# Designing a minibinder for a bacterial Sel1 repeat protein

The target is a bacterial Sel1 repeat family protein, possibly a single domain of it. Its site combines helices and loops, with hydrophobic patches bordered by charged side chains.

Target sequence: MKTDSMRRLQRDAELGDAVAQFNLGIVYGNRSGEIGYDVEDRRTDAIRWLLRSANQGLPRAQTRLAEIYVDGPGASKDAVKAAAWFLLAAAGEAGARGQTARSGYKRAAAHLTATQIAQAHRRASRWKPKIEEAEKTRAEAPELATVSP

Starting binder, 93 residues: DDDDDDDFDDDDDDDDDDDEDAVRIARSLLSGLSGPSLREAAEVALSRLRSVADRQEALARLPRDPSSRRAILKAYARIHRIRVLIIAIILSL

Modelled complex:
């Protein structure tokens, strides 16, 4: 079953809409039960979309991406990435979401060395937004997108 | 660590003069404070920088002109960098 809402979400995300990219990353992160689509595929697809959204500066995407890195299997270097993304999210958002990001930073940093903490801070401080040219105006996602996808 | 190439841009080593400015600004905002007063002042400074750096009109309506877009994004990134430094101070307390 191909839902119109899912197809629209995919299209908006491809055109650079940061909220659509975030929502699509959430959708991929929650997929289950598909043949040939295991936990690692789900994680990879979620990261792909969340990274685009996070690089556009959406704090919710930065927090979610950091959660995937800190909770993911494997290397401690994912905790450095997580700490950096949590810092960026905490810098950009106040209130409950800001506190969530702060708590995530502390969790990610709990077992990092001083050098790794400095690396996370440097990554966060060097970060620059990569605003995707929202092709919404140019693409004018009108009926032109009726070509079979 | 080849899989993290896209997370953070590594090509900006030469353009980090703004880091020194950001550090100087953060120190100025927090100068002369200690202990609980430092945490409280950092929270106030962060709140003010969010109000200033929350340039909705700038990010939501970036001009087509590449030069103007670049200038706006640089200004945003500079203020955001100061916010990152301040939040890092808060979280170290």
């Amino acid at each position: 079953m191909k839902t119109d809402s899912m197809r629209r979400l995919q299209r908006d995300a491809e055109l650079g809409d940061a909220v659509a990219q975030f929502n699509l990353g959430i959708v991929y992160g929650n997929r289950s039960g598909e043949i040939g689509y295991d936990v690692e595929d789900r994680r990879t697809d979620a990261i792909r979309w969340l990274l685009r959204s996070a690089n556009q500066g959406l704090p919710r995407a930065q927090t979610r991406l950091a959660e995937i890195y800190v909770d993911g299997p494997g290397a401690s270097k994912d905790a450095v990435k997580a700490a950096a993304w949590f810092l960026l999210a905490a810098a950009g958002e106040a209130g409950a979401r800001g506190q969530t990001a702060r708590s995530g930073y502390k969790r990610a940093a709990a077992h990092l060395t001083a050098t790794q903490i400095a690396q996370a801070h440097r990554r966060a401080s060097r970060w620059k937004p990569k605003i995707e040219e929202a092709e919404k105006t140019r693409a004018e996602a009108p009926e032109l997108a009726t070509v079979s996808p | 660590d080849d899989d993290d190439d896209d997370d953070f841009d590594d090509d900006d080593d030469d353009d980090d003069d703004d880091d020194e400015d950001a550090v100087r600004i953060a120190r100025s905002l927090l100068s002369g404070l200690s202990g609980p007063s430092l945490r409280e002042a950092a929270e106030v400074a962060l709140s003010r920088l969010r109000s200033v750096a929350d340039r909705q009109e700038a990010l939501a309506r970036l001009p087509r002109d590449p030069s103007s877009r670049r200038a706006i994004l640089k200004a945003y990134a500079r203020i955001h960098r100061i916010r990152v430094l301040i939040i890092a101070i808060i979280l170290s307390l």

Every structure and outcome here comes from a predictive model, with no binding measured. The binder begins with an aspartate-rich loop, and its second and third helices lie against the target. Each trial changes the baseline, the best binder so far.

## Trial 1

Asp1Glu, Asp7Phe, Glu43Tyr and Ala88Tyr together rank far worse, and the baseline stays. The model cannot place this variant reliably, so only the old contacts offer clues. Binder Asp7 hydrogen-bonds to target Tyr69 and Trp85, and binder Glu43 forms a salt bridge with target Arg102; neither replacement keeps the carboxylate. Tyrosine may also crowd target His121, which binder Ala88 rests against. Binder Asp1 has no lasting contact to lose.

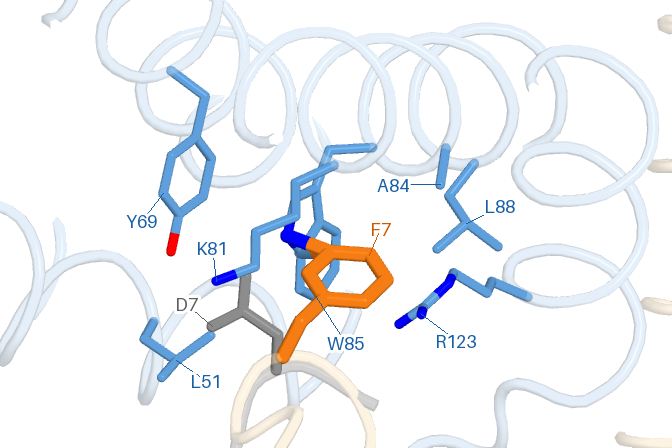
Asp7Phe near target Tyr69 and Trp85, with the old side chain gray, the new one orange and target residues blue. Only one of the repeated predictions is pictured each time, with dashes for its possible hydrogen bonds; the text counts only contacts that most of the models share.

## Trial 2

Asp5Glu is predicted to be helpful and enters the baseline. In the binder's opening loop, Asp5 makes no persistent contact, whereas Glu5 just reaches target Lys81. The longer acid may approach that positive charge more easily, though the evidence is thin.

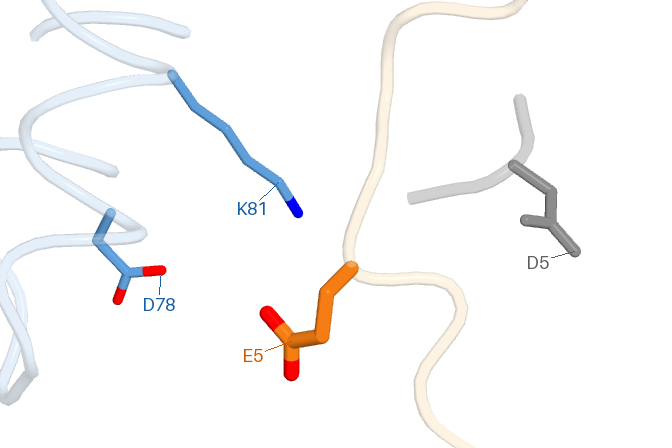
Asp5Glu near target Asp78 and Lys81, with the old binder overlaid on the new pose.

## Trial 3

Ala60His ranks about the same and is not kept. Binder Ala60, in helix 2, grazes target Glu135, while histidine finds no regular partner. A salt bridge appears between binder Arg69 and target Glu133, without a net gain.

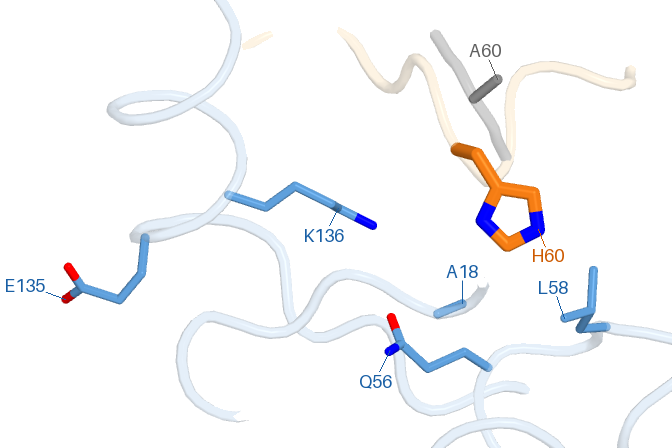
Ala60His with target Gln56, Leu58 and Glu135.

## Trial 4

With Arg81Tyr, the design is predicted to bind much worse, so arginine stays. In binder helix 3, Arg81 lies against target Ser125 and hydrogen-bonds to its backbone. Tyrosine keeps the packing but loses the bond. That loss may contribute, and removing a positive charge near target Lys128 evidently does not compensate.

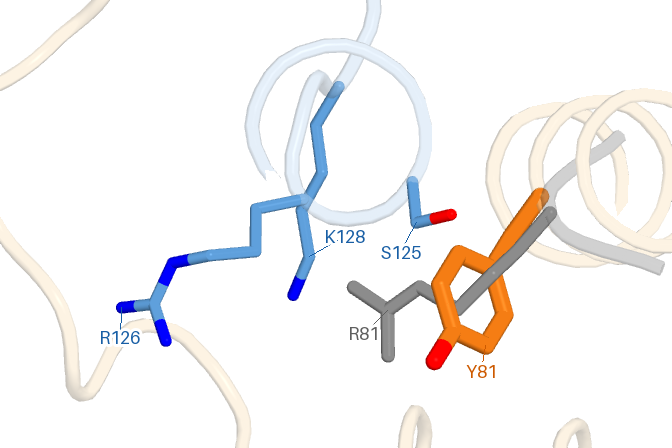
Arg81Tyr with target Ser125, Arg126 and Lys128.

## Trial 5

Asp6Leu, Asp7Ile, Leu46Trp and Ala60Glu make the design far less likely to bind, by the model, and are dropped. Binder residue 7 gives up its hydrogen bonds to target Tyr69 and Trp85 and settles against target Asn55. Binder residues 6 and 60 lose faint contacts, while Trp46 rests on target Ala90 and Ala91.

As the binder moves, its Phe8 leaves target Ala84 and Trp85, and its Arg50 loses the bond to target Ala90. These losses plausibly matter, but no single change can be blamed.

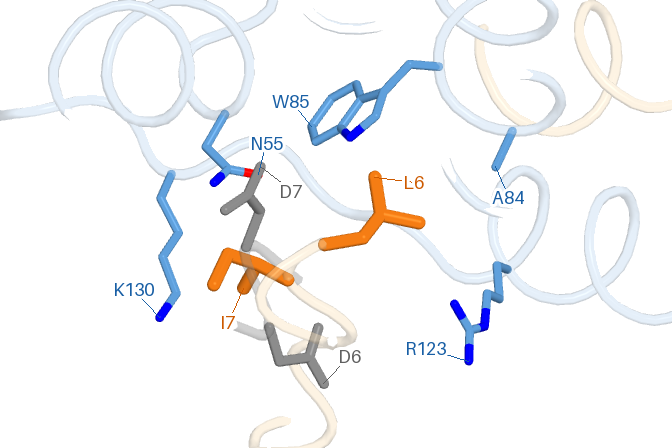
Asp7Ile and Asp6Leu near target Asn55 and Trp85, with the old binder overlaid on the new pose.

## Trial 6

Arg83Ala is predicted to stabilize the complex and is carried forward. Binder Arg83, in helix 3, presses against target Ala91, which alanine only brushes. Elsewhere, binder Asp15 gains a salt bridge to target Arg126, binder Arg61 hydrogen-bonds to target Gln56, and binder Arg81 no longer sits near target Lys128. Trimming a long, charged side chain may let the binder settle more comfortably.

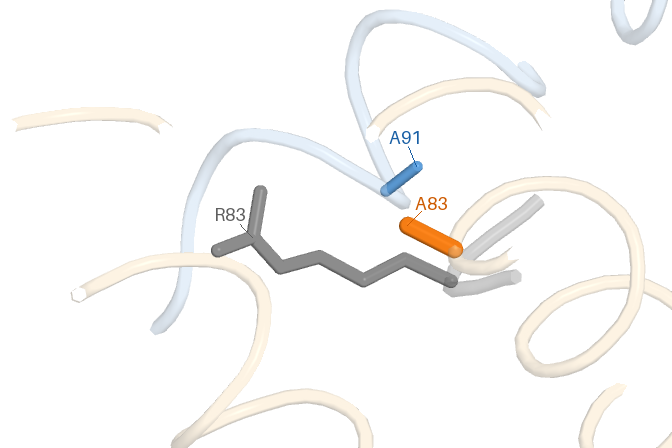
Arg83Ala beside target Ala91.

## Trial 7

His80Thr ranks better and joins the baseline. Both side chains contact target Trp127 from binder helix 3. Binder Arg50 gains packing against target Ala91, although the bridge from binder Asp15 to target Arg126 disappears. As at nearby position 83, a smaller residue may allow a closer fit.

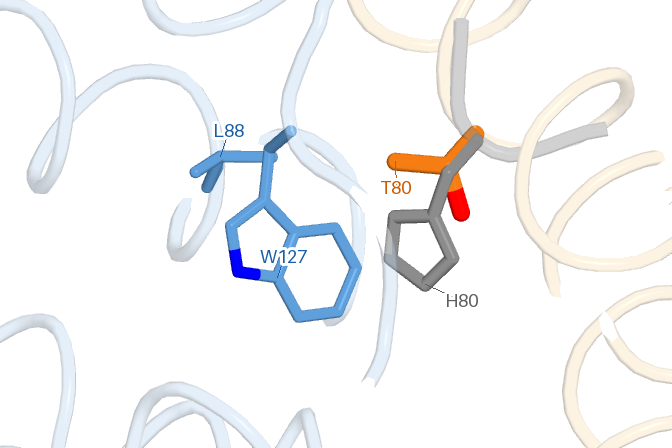
His80Thr with target Leu88 and Trp127.

## Trial 8

The model predicts Arg78Asn to be harmful, and it is discarded. Neither residue holds a contact with the target from this helix 3 position, so the effect seems indirect. Binder Leu46 and Arg50 lose packing around target Ala91 and Gly92, while binder Leu59 and Leu62 gain it at target Ile131. The contacts do not reveal why this rearrangement occurs.

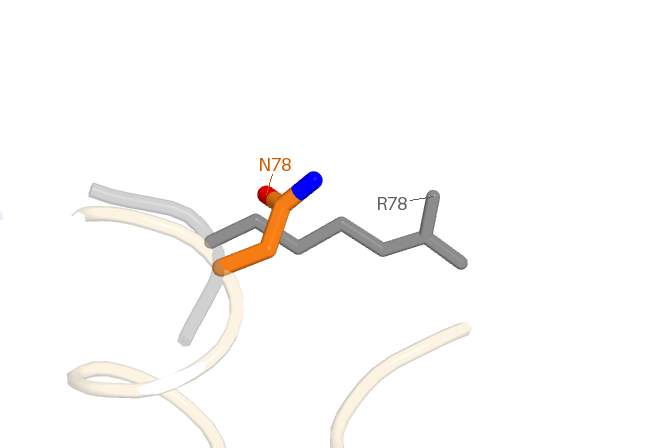
Arg78Asn, with no target residue near enough to draw.

## Trial 9

Combining Asp6Glu, Asp7Thr, Asp11Ala and Arg50Ile is predicted to destabilize the complex, so the baseline stands. Binder Arg50, in helix 2, hydrogen-bonds to the backbone of target Ala90, Ala91 and Glu93. Isoleucine covers the same patch but cannot make those bonds, a plausible though unisolated cause.

The binder also repositions, and its Arg61 leaves target Gln56 and Ile131. Binder Thr7 gains a hydrogen bond to target Asn55, while binder Glu6 and Ala11 add little or no contact.

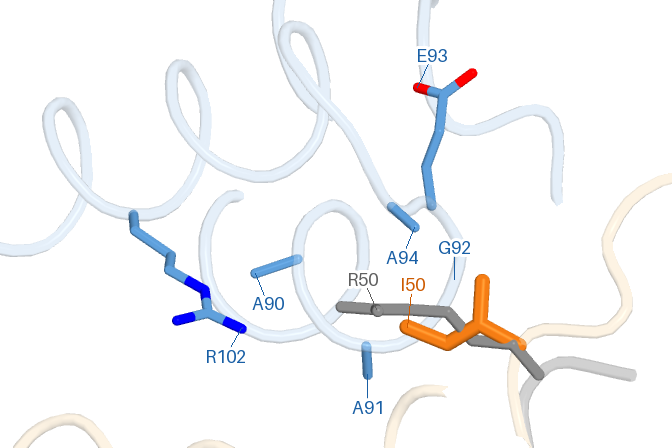
Arg50Ile beside target Ala90, Ala91, Gly92, Glu93 and Ala94.

## Trial 10

Ala77Lys leaves the ranking essentially unchanged and is not adopted. In binder helix 3, alanine skims the target loop from Trp127 to Pro129. Lysine makes firmer contact with target Pro129 but brings its charge near target Lys128, and the two effects may cancel.

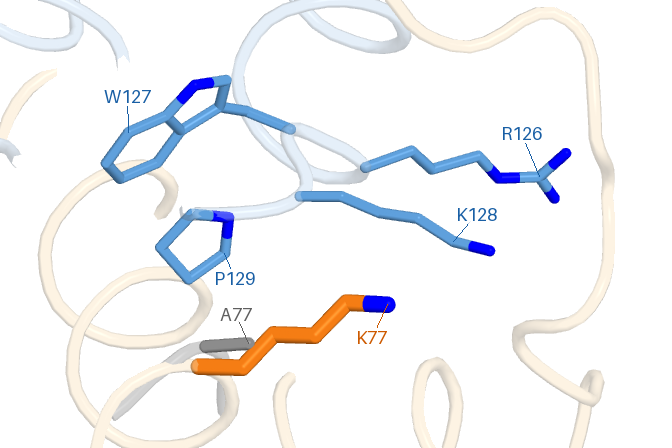
Ala77Lys with target Trp127, Lys128 and Pro129.

## Trial 11

Asp4Gln, Asp7Gln, Leu73Ile and Val84Asp rank much worse as a set and are rejected. No dependable placement emerges for the variant. In the baseline, binder Val84 sits against target Ala124 and Ser125, where burying an aspartate would probably be costly. However, the set also removes the charge that pairs binder Asp4 with target Lys81 and reshapes binder residue 73 beside target Ile131, so the cause remains open.

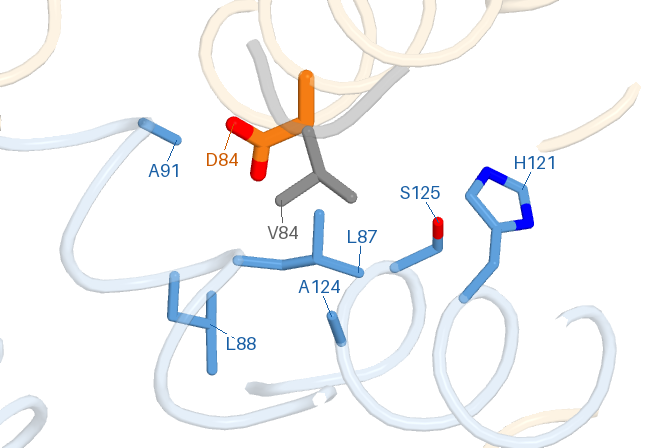
Val84Asp near target Ala124 and Ser125, with the variant overlaid on the earlier design's pose.

## Trial 12

Thr80Asn is predicted to be harmless but no help, so threonine remains. Asparagine makes lighter contact with target Trp127 at no evident cost. This suggests that compactness matters more at binder position 80 than close packing on the tryptophan.

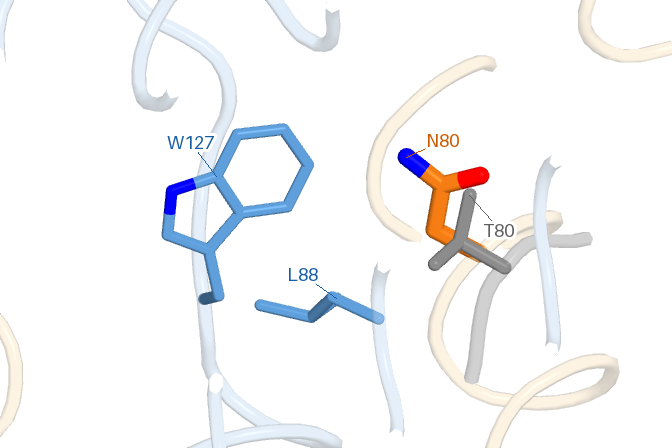
Thr80Asn with target Leu88 and Trp127.

## Trial 13

Arg69Gln ranks level with the baseline and is set aside. Binder Arg69, in helix 3, hydrogen-bonds to the backbone of target Ile131 and pairs with target Glu133. Glutamine instead rests against target Ala134. Binder Arg61 takes over the salt bridge to target Glu133, which may offset the loss.

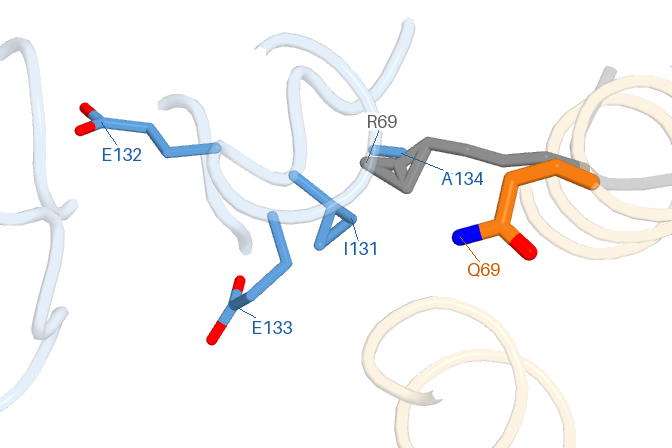
Arg69Gln with target Ile131, Glu133 and Ala134.

## Trial 14

Predicted binding is about the same with Asp10Gln, and the baseline holds. Either residue in the binder's opening loop only grazes target Arg126, so this particular negative charge appears dispensable.

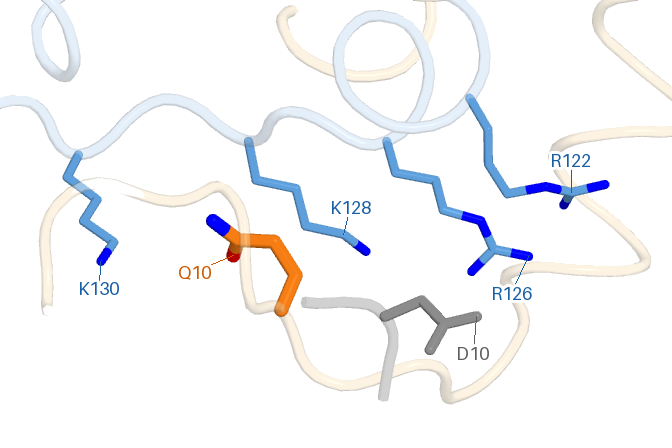
Asp10Gln with target Arg122, Arg126 and Lys128.

## Trial 15

Asp7Gly, Glu57Arg, Ala58Gly and Ala88Gly are together predicted to bind better, and all enter the baseline. In binder helix 2, Glu57 only brushes target Ile131, whereas Arg57 lies against both it and target Gly57. Binder Arg61 exchanges its bond to target Gln56 for backbone hydrogen bonds with target Gly16, Glu132 and Ala134. The new glycines make little or no contact.

The firmer hold by helix 2 may explain the gain, but no change is isolated. Binder Arg81 loses its bond to target Ser125, so that bond alone may not explain trial 4.

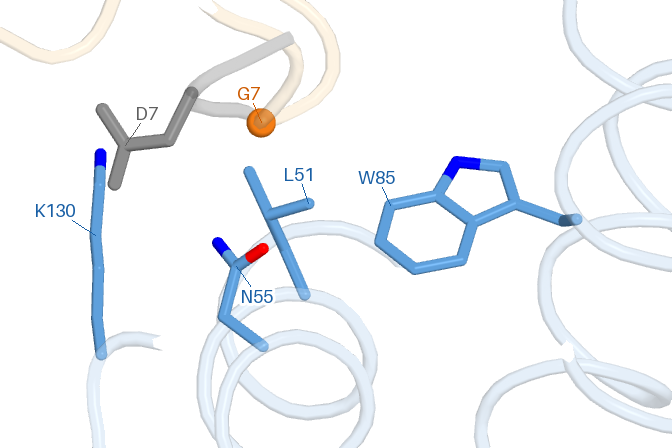
Asp7Gly with target Leu51, Asn55 and Trp85.

## Trial 16

Ile90Leu is predicted to be neutral and is not retained. Both hydrophobic residues sit at the fringe of target Arg102 from binder helix 3. Binder Leu46 loses its packing against target Ala91, with no apparent penalty.

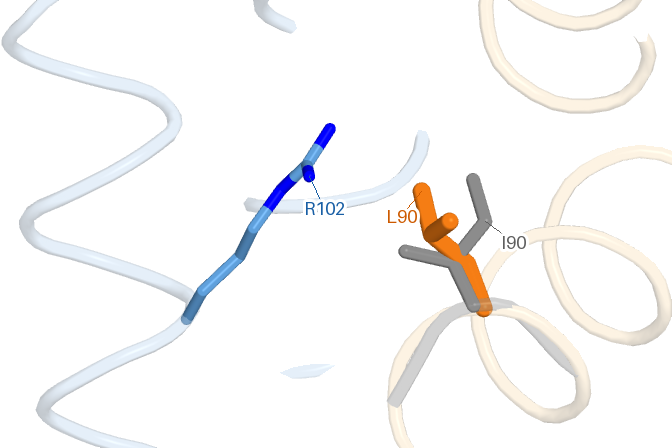
Ile90Leu beside target Arg102.

## The final design

The best design is the baseline from trial 15, carrying Asp5Glu, Asp7Gly, Glu57Arg, Ala58Gly, His80Thr, Arg83Ala and Ala88Gly. It ranks far better than the start, and the model is confident in its interface.

Final binder: DDDDEDGFDDDDDDDDDDDEDAVRIARSLLSGLSGPSLREAAEVALSRLRSVADRQRGLARLPRDPSSRRAILKAYARITRIAVLIIGIILSL

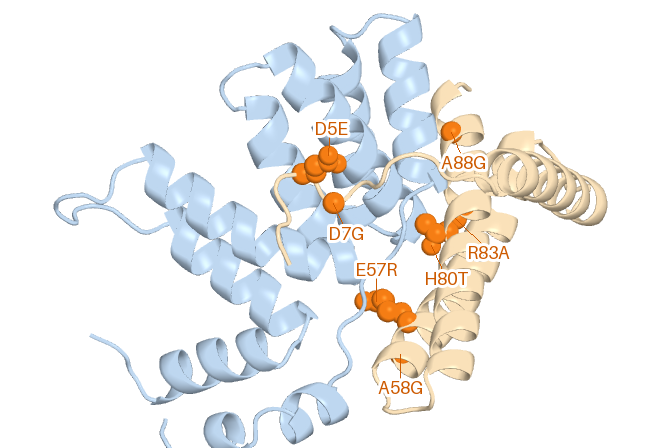
The final complex, with the target pale blue, the binder pale orange and side chains that differ from the start as orange spheres.

## What this target wants

The predictions favor a largely hydrophobic face on binder helix 3. Binder Leu73 and Tyr76 cover the target's Trp127 to Ile131 loop, Val84 meets target Ala124 and Ser125, and Ile87 and Leu91 span target Ala90, Ala91, Arg102 and Tyr105. The binder's aromatic Phe8 adds packing around target Trp85 and Trp127. These roles rest on modelled contacts rather than single changes. Single changes do support compact residues at binder positions 80 and 83, and arginine over the alternatives tried at 78 and 81.

Around this face, the favored design has arginines at binder positions 50 and 61 bonding to target backbone, and at 57 lying along target Ile131. Its acids meet the target's basic residues: binder Glu43 pairs with Arg102, Asp15 with Lys128, and Asp11, Asp16 and Asp19 with Arg126. Binder positions 10, 60, 69, 77 and 90 each tolerate a substitution.

The predictions argue against tyrosine at binder position 81 and asparagine at 78. More tentatively, since these changes come only in groups, they disfavor removing the hydrogen-bond donors at 50 or the acid at 43, putting a charge at 84, and placing bulky side chains at 7 or 88.